Designing an antibody Fv against a carboxymuconolactone decarboxylase-like protein

The binder covers a mostly helical surface on a carboxymuconolactone decarboxylase-like domain-containing protein from Actinomycetes. Charged and nonpolar side chains mingle there, and a short loop runs beside the helices. All structures and effects on binding described here come from computation, not from experiment.

Target sequence: MSTPLYLDKAVPAAYAAATDLAREAGVAAEAAGLDRLLVELVNLRVSQLNSCAFCIDLHHRRAVRAGESERRLAVLPAWSETGLFTVQERAALALAESITTLPDADTRRRTEDDSRTVLGDGAFAAVAWVALTMNAFNRISMTSHHPVR

Starting Fv: VH: DVQLQESGPSLVKPSQTLSLTCSVTGDSIRRNAVSWIRKFPGNRLEYMGYVLRTGSRYYNPSLKSRISITRDTSKNQYYLDLNSVTTEDTATYYCANVNLDYWGQGTLVTVSA VL: DIVLTQSPATLSVTPGNSVSLSCRASQSIYHNFHWYQQKSHESPRLLIKAASKRASGIPSRFSGSGSGTDFTLSINSVETEDFGMYFCQQSDGLSRTFGGGTKLEIK

Here is the predicted structure of the unmutated complex.
Amino acid sequence: MSTPLYLDKAVPAAYAAATDLAREAGVAAEAAGLDRLLVELVNLRVSQLNSCAFCIDLHHRRAVRAGESERRLAVLPAWSETGLFTVQERAALALAESITTLPDADTRRRTEDDSRTVLGDGAFAAVAWVALTMNAFNRISMTSHHPVR
Amino acid sequence: DVQLQESGPSLVKPSQTLSLTCSVTGDSIRRNAVSWIRKFPGNRLEYMGYVLRTGSRYYNPSLKSRISITRDTSKNQYYLDLNSVTTEDTATYYCANVNLDYWGQGTLVTVSA
Amino acid sequence: DIVLTQSPATLSVTPGNSVSLSCRASQSIYHNFHWYQQKSHESPRLLIKAASKRASGIPSRFSGSGSGTDFTLSINSVETEDFGMYFCQQSDGLSRTFGGGTKLEIK
Repeated sequence: MSTPLYLDKAVPAAYAAATDLAREAGVAAEAAGLDRLLVELVNLRVSQLNSCAFCIDLHHRRAVRAGESERRLAVLPAWSETGLFTVQERAALALAESITTLPDADTRRRTEDDSRTVLGDGAFAAVAWVALTMNAFNRISMTSHHPVR
Repeated sequence: DVQLQESGPSLVKPSQTLSLTCSVTGDSIRRNAVSWIRKFPGNRLEYMGYVLRTGSRYYNPSLKSRISITRDTSKNQYYLDLNSVTTEDTATYYCANVNLDYWGQGTLVTVSA
Repeated sequence: DIVLTQSPATLSVTPGNSVSLSCRASQSIYHNFHWYQQKSHESPRLLIKAASKRASGIPSRFSGSGSGTDFTLSINSVETEDFGMYFCQQSDGLSRTFGGGTKLEIK
């Protein structure tokens, strides 16, 4: 098997631009009043859906550092089956899953309507950009085969 | 930018169903969800549940066997039904948006024989 | 169930003085915490969301602080229009509960 090609090293200008985009998504989340726990839940859930082992490890550790409970992290893949996540967190997770899995148009519209109702326009947009950038980084890391350390 | 108005009977007999309507006007996004809250004599507030315009809903577990929150999307109206009421259900009932930053004026419902 | 305990039950203050109202949660609720005001014959009004963020249109003399289990509402230079009931509310998870209230009254 050939050694992995790291896309971030092969085209560092493209990676730098992606990093700037992620920074702007974080600025939007802060401006919308989204707390760190919610943002990391979105990052982690998107990474789980895309099976990005590097990103799962990274964002799990960041969530713990931000004060997230191990109980909520353990059940995150089944977040909709429990009452452990706030109404805002559930709206954000539903939107992030919709952006990641791209279900049929009627299902997407329903999810977006509910999430926008709960979050409001600013937070809705910020969550969408966080999820979009996480999807990009998942694919960069998976294609580069970044190791879990 | 949303206005909510409760309507319904002010007197209900024990064992009957309390039925209230919330009419919502204003911002199209904010009128897509309603919560119900009640305030008992003695200033105790209880969150009852919510429904979104799409039908997604949550009920307080203490009321789950008796409560139904529904909507008519064509009328921008949301409904509270509370079954098998007792005098302990006497309260002022409020509707609000899902995030509880806009509230209706409230309507007092008395449950008595 | 998450229990919110407000103290004191009643707080008497002369207009112009400053006060602090306390609310304690039975478990950590992070910043999933809000303050409401309810004057006589009025609906509750959101004052502070997410523990410390002033709601739209709320005067700057109101401020919130705390996280986890201990939360404080501060009113600097109380005005006569501020008298009434104050409720805390938690939104951790789907469960939502209110505190028992603090009555702010003229001394």

Numbering is sequential along each chain. Binder residues are marked heavy or light, and all others belong to the target. Each variant is made from, and compared with, the best design so far, called the parent.

1. What happens with heavy I29L, light Y30R and light H31K? The combination is computed to be favorable and becomes the parent. In CDR-L1, light Y30 lay against target L37 and hydrogen-bonded to the backbone of G67. The arginine instead forms a salt bridge with target E89, despite the like charge of nearby R72. Light 31 has no lasting contact before or after. Heavy 29 loses its contact with target R116, and heavy N32 and S56 also lose theirs, while heavy R31 gains a backbone hydrogen bond to T117 and approaches R116. The salt bridge plausibly helps, but no change is tested alone.

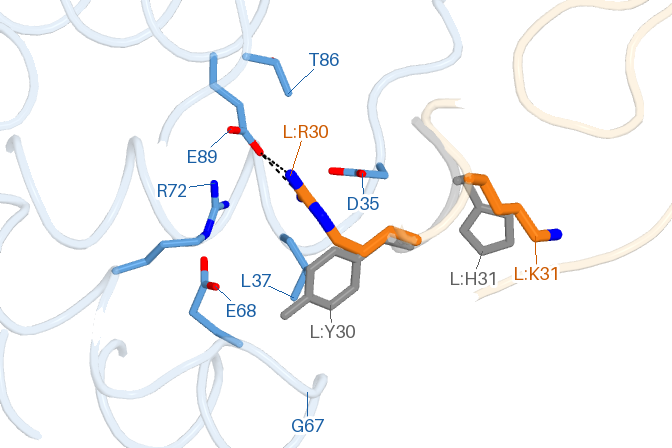
Light Y30R and H31K near target D35, L37, R72 and E89, with old side chains gray, new ones orange and target residues blue. Dashes in these pictures mark polar contacts in a single prediction; the description keeps to bonds found in a majority of the models.

2. How do heavy L52F, light R30S and light L94F fare? They bring a large predicted loss, so the parent stays. Both phenylalanines add contacts: heavy F52 in CDR-H2 reaches target T117 as well as D114 and V118, and light F94 in CDR-L3 adds V87 and a backbone hydrogen bond with F85. Light S30, however, gives up the E89 salt bridge and only grazes L37. The missing charge pair may outweigh the extra packing, or the rings may fit poorly.

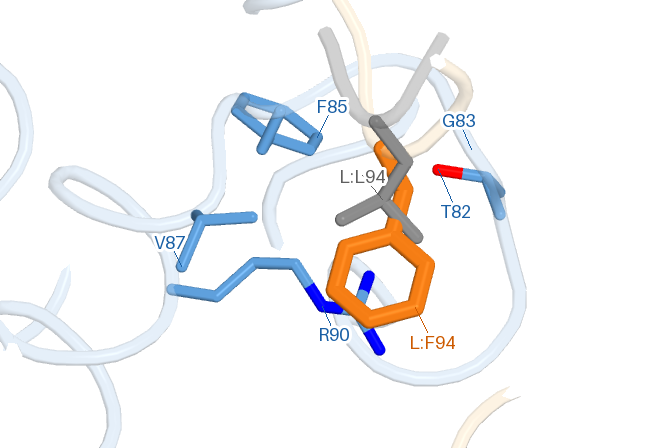
Light L94F beside target G83, F85, V87 and R90.

3. What comes of light G93E and S95P in CDR-L3? The modelled interaction gets stronger, and both changes are carried forward. Light G93 only skimmed the target from G83 to V87, whereas the glutamate rests against L84. Light 95 has no steady contact as either residue. Light R30 also gains packing on target L37, while heavy Y50 loosens from V87. Replacing glycine and introducing proline could both stiffen the loop, though their contributions cannot be separated.

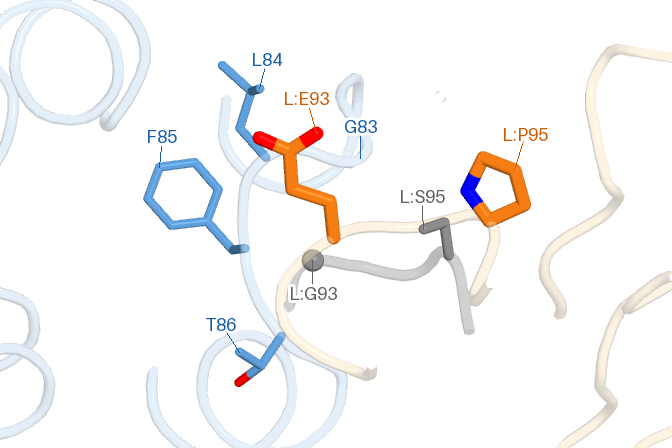
Light G93E and S95P by target G83, L84, F85 and T86.

4. Do heavy R30S and N32K in CDR-H1 make a difference? Predicted binding is about the same, and neither is kept. Heavy R30 had no steady contact, and the serine merely brushes target T117, as heavy 32 does before and after. These positions appear to sit at the rim of the interface.

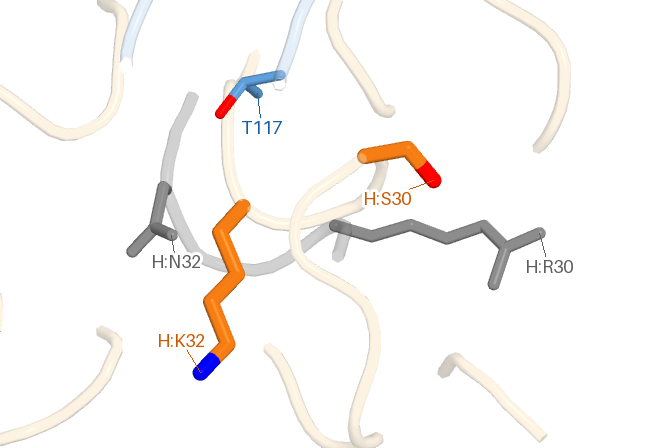
Heavy R30S and N32K near target T117.

5. What about heavy L52R, heavy N99V and light L94Y? They are predicted to destabilize the complex severely and are discarded. No reliable binding arrangement emerges, so only the old contacts offer clues. Heavy L52 lay against target D114 and V118, and light L94 against G83, V87 and R90. Heavy N99 in CDR-H3 hydrogen-bonded to Q88 and the backbone of V118, which a valine side chain cannot do. Disturbing all these sites at once may be too much.

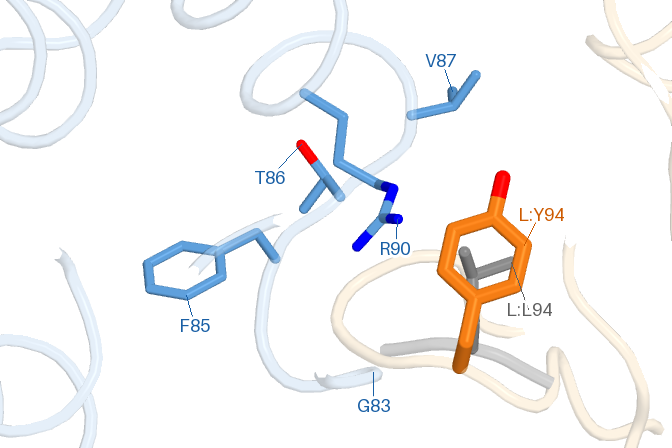
Light L94Y with target G83, F85, T86, V87 and R90.

6. Where do heavy L52H, heavy T54I and light D92S lead? The result is a large predicted loss, with the Fv's placement uncertain, and the parent stands. Heavy T54 touched target R110 and hydrogen-bonded to D114 through both backbone and side chain. Isoleucine lacks the hydroxyl for this, and histidine puts a polar ring where leucine met V118. Light D92 had only glancing contact with target L84 to T86, making the heavy changes the likelier causes.

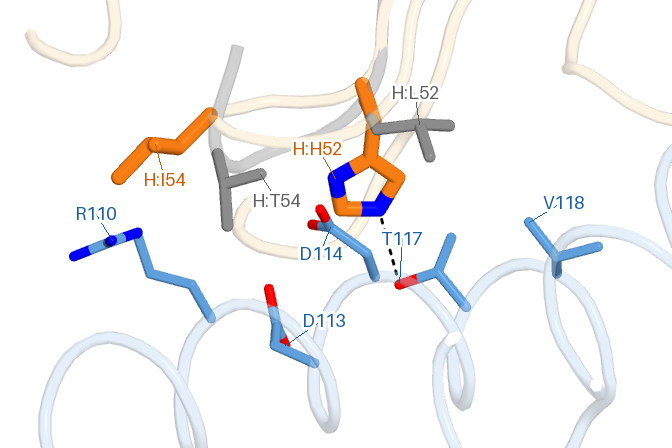
Heavy T54I and L52H facing target R110, D114, T117 and V118.

7. What is the effect of heavy Y50L, light E93R and light L94V? The set is computed to be unfavorable and is dropped. Light V94 keeps the backbone hydrogen bond with target G83 but loses leucine's packing on G83, V87 and R90, probably because it is shorter. Light R93 still lies against L84. Heavy 50 loses its faint touch on V87 and R90, and heavy N99 its bond to the V118 backbone. Any of these losses could contribute.

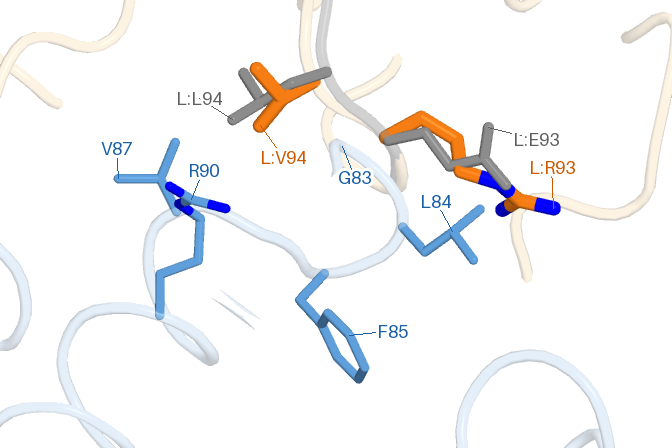
Light L94V and E93R near target G83, L84, V87 and R90.

8. And if light L94V is paired with heavy L52R? The modelled interaction gets much weaker, with no trustworthy structure, and the parent is retained. Light V94 still allowed a defined complex in variant 7, so suspicion falls on heavy R52. Arginine could in principle pair with target D114, but its long, charged side chain may be a poor substitute for leucine against V118.

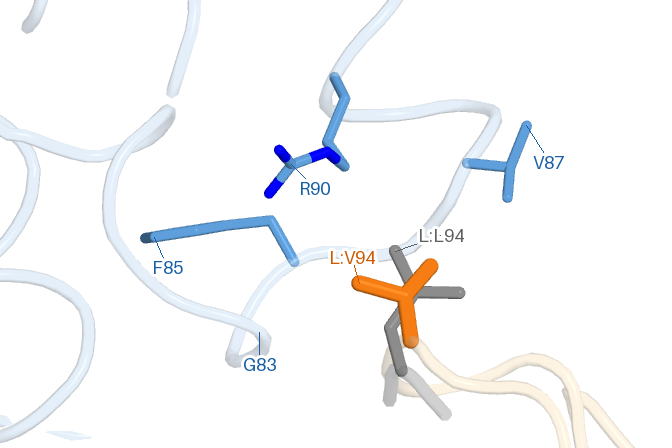
Light L94V beside target G83, F85, V87 and R90.

9. How does the Fv respond to heavy L52N, light S91A and light L94Y? The changes are computed to be highly unfavorable and are not adopted. The complex is too uncertain to show new contacts. Light S91 hardly met target T86, so the two leucines seem the greater losses. Asparagine is close to leucine in size but polar, and tyrosine may crowd the space beside V87 and R90.

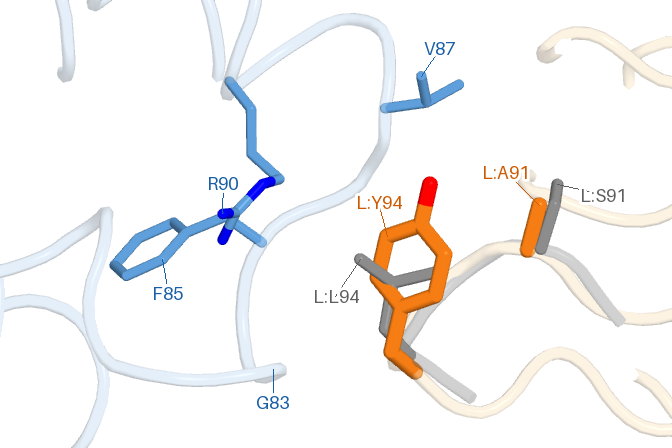
Light L94Y and S91A with target G83, F85, V87 and R90.

10. What follows from heavy R30S with light D92N? The predicted effect is essentially neutral, and the parent is unchanged. Heavy 30 makes no lasting contact either way, and light N92 skims target L84, F85 and T86 just as the aspartate did. Neither charge seems important at these peripheral positions.

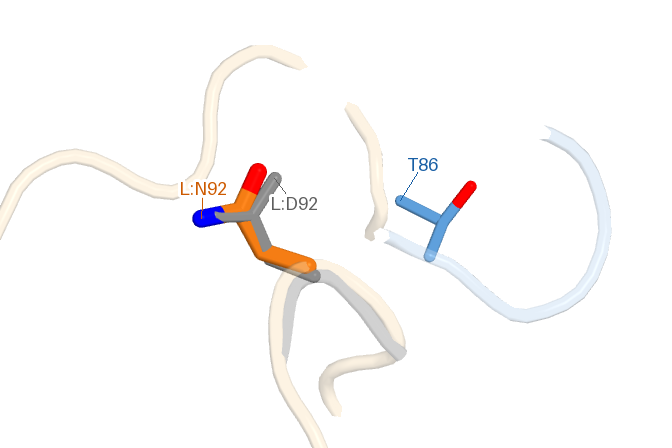
Light D92N near target T86.

11. What do heavy L52S and light E93L do? A large predicted loss results, with no dependable placement, so both are set aside. Serine is probably too small and polar to reproduce leucine's packing on target D114 and V118, while light 93 loses the glutamate that lay against L84. Every replacement of heavy L52 so far has accompanied a large predicted loss, although always alongside other changes.

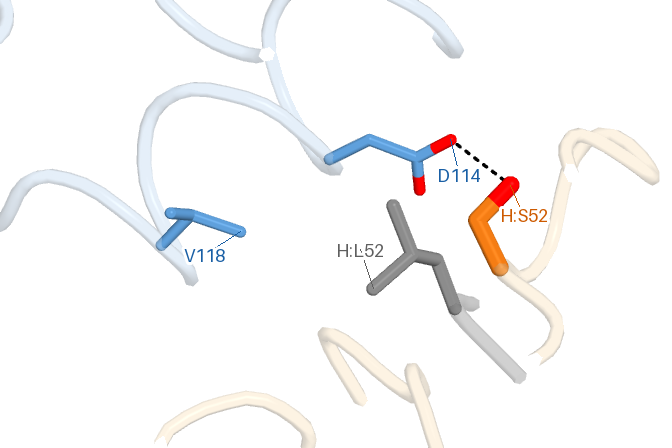
Heavy L52S facing target D114 and V118.

12. What does heavy T54D do on its own? The modelled interaction is about as strong as before, and the change is not kept. Aspartate retains the backbone hydrogen bond to target D114 and the packing on R110, but replaces the hydroxyl's bond to D114 with a like-charge encounter. Heavy L52 also slips off V118. In return, heavy D54 hydrogen-bonds to target T111, heavy Y50 bonds to R90, and heavy R53 leans on R110. These shifts seem to cancel.

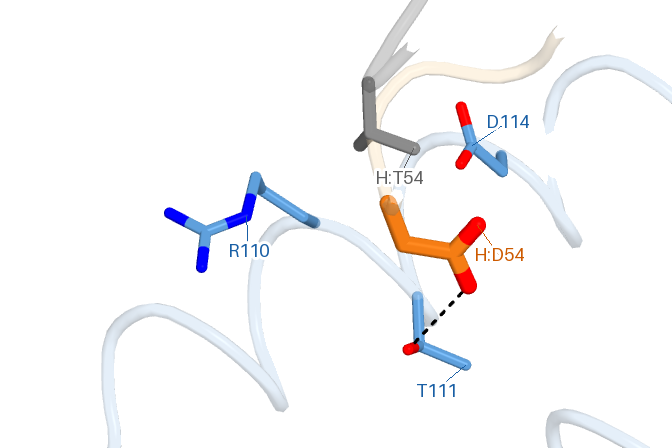
Heavy T54D among target R110, T111 and D114.

13. How do heavy Y50D and light R30L turn out? They are predicted to destabilize the complex greatly, leaving its geometry unresolved, and the parent remains. In the parent, light R30 forms salt bridges with both target D35 and E89 and lies against L37. Leucine could supply packing but neither charge pair. Heavy Y50 only grazed V87 and R90, yet exchanging its ring for a charge could also disturb the binder itself.

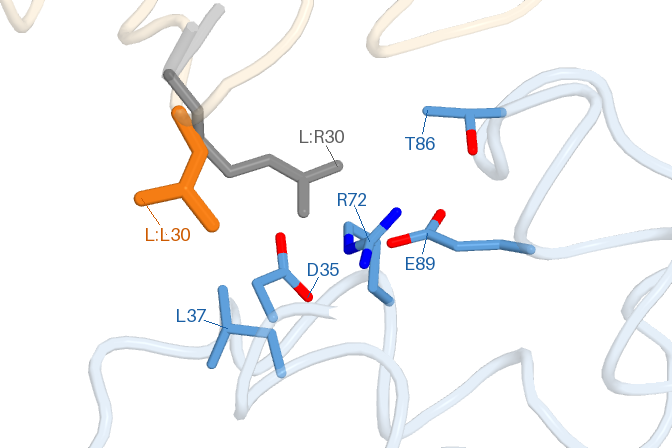
Light R30L near target D35, L37, R72 and E89.

14. What is the result of heavy T54S alone? It gives a predicted gain and becomes the parent. Serine keeps both hydrogen bonds to target D114 and the contact with R110, shedding only threonine's packing on D114. Light R96 now also rests on target V87. Removing the methyl group may let the Fv settle more closely, though the contacts do not establish why.

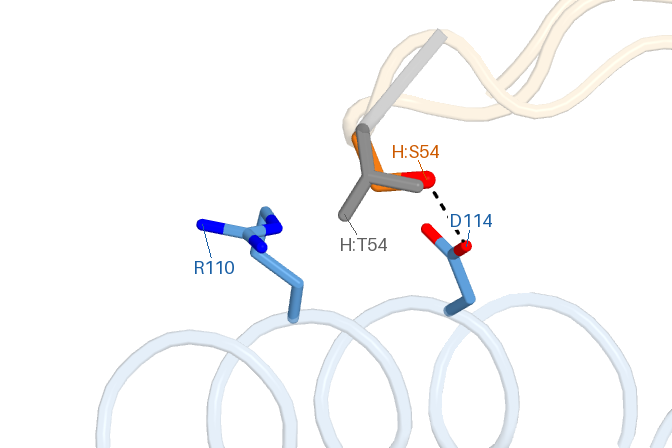
Heavy T54S beside target R110 and D114.

Variant 14 is the best design overall, with a confidently modelled interface and a large predicted gain over the start. It carries heavy I29L and T54S and light Y30R, H31K, G93E and S95P.

Final Fv: VH: DVQLQESGPSLVKPSQTLSLTCSVTGDSLRRNAVSWIRKFPGNRLEYMGYVLRSGSRYYNPSLKSRISITRDTSKNQYYLDLNSVTTEDTATYYCANVNLDYWGQGTLVTVSA VL: DIVLTQSPATLSVTPGNSVSLSCRASQSIRKNFHWYQQKSHESPRLLIKAASKRASGIPSRFSGSGSGTDFTLSINSVETEDFGMYFCQQSDELPRTFGGGTKLEIK

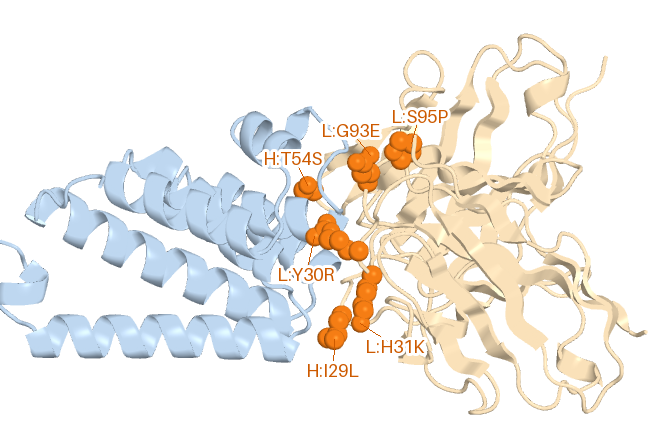
The whole final complex, with the target pale blue, the binder pale orange and side chains that differ from the start as orange spheres.

On the heavy chain, the predictions favor leucine at 52 against target D114 and V118, a small hydroxyl side chain at 54 bonding to D114, and asparagine at 99 bonding to Q88 and the V118 backbone. On the light chain, they favor arginine at 30 bridging to target D35 and E89, and leucine at 94 against G83, V87 and R90, flanked by glutamate at 93 and proline at 95. Heavy 30, heavy 32 and light 92 appear tolerant of the changes tried.

The same predictions argue against polar, charged or aromatic replacements for heavy L52, against shortening or enlarging light L94, and against removing the charge of light R30. Only the serine preference at heavy 54 rests on a change made alone, and the rest is inferred from combinations and their contacts.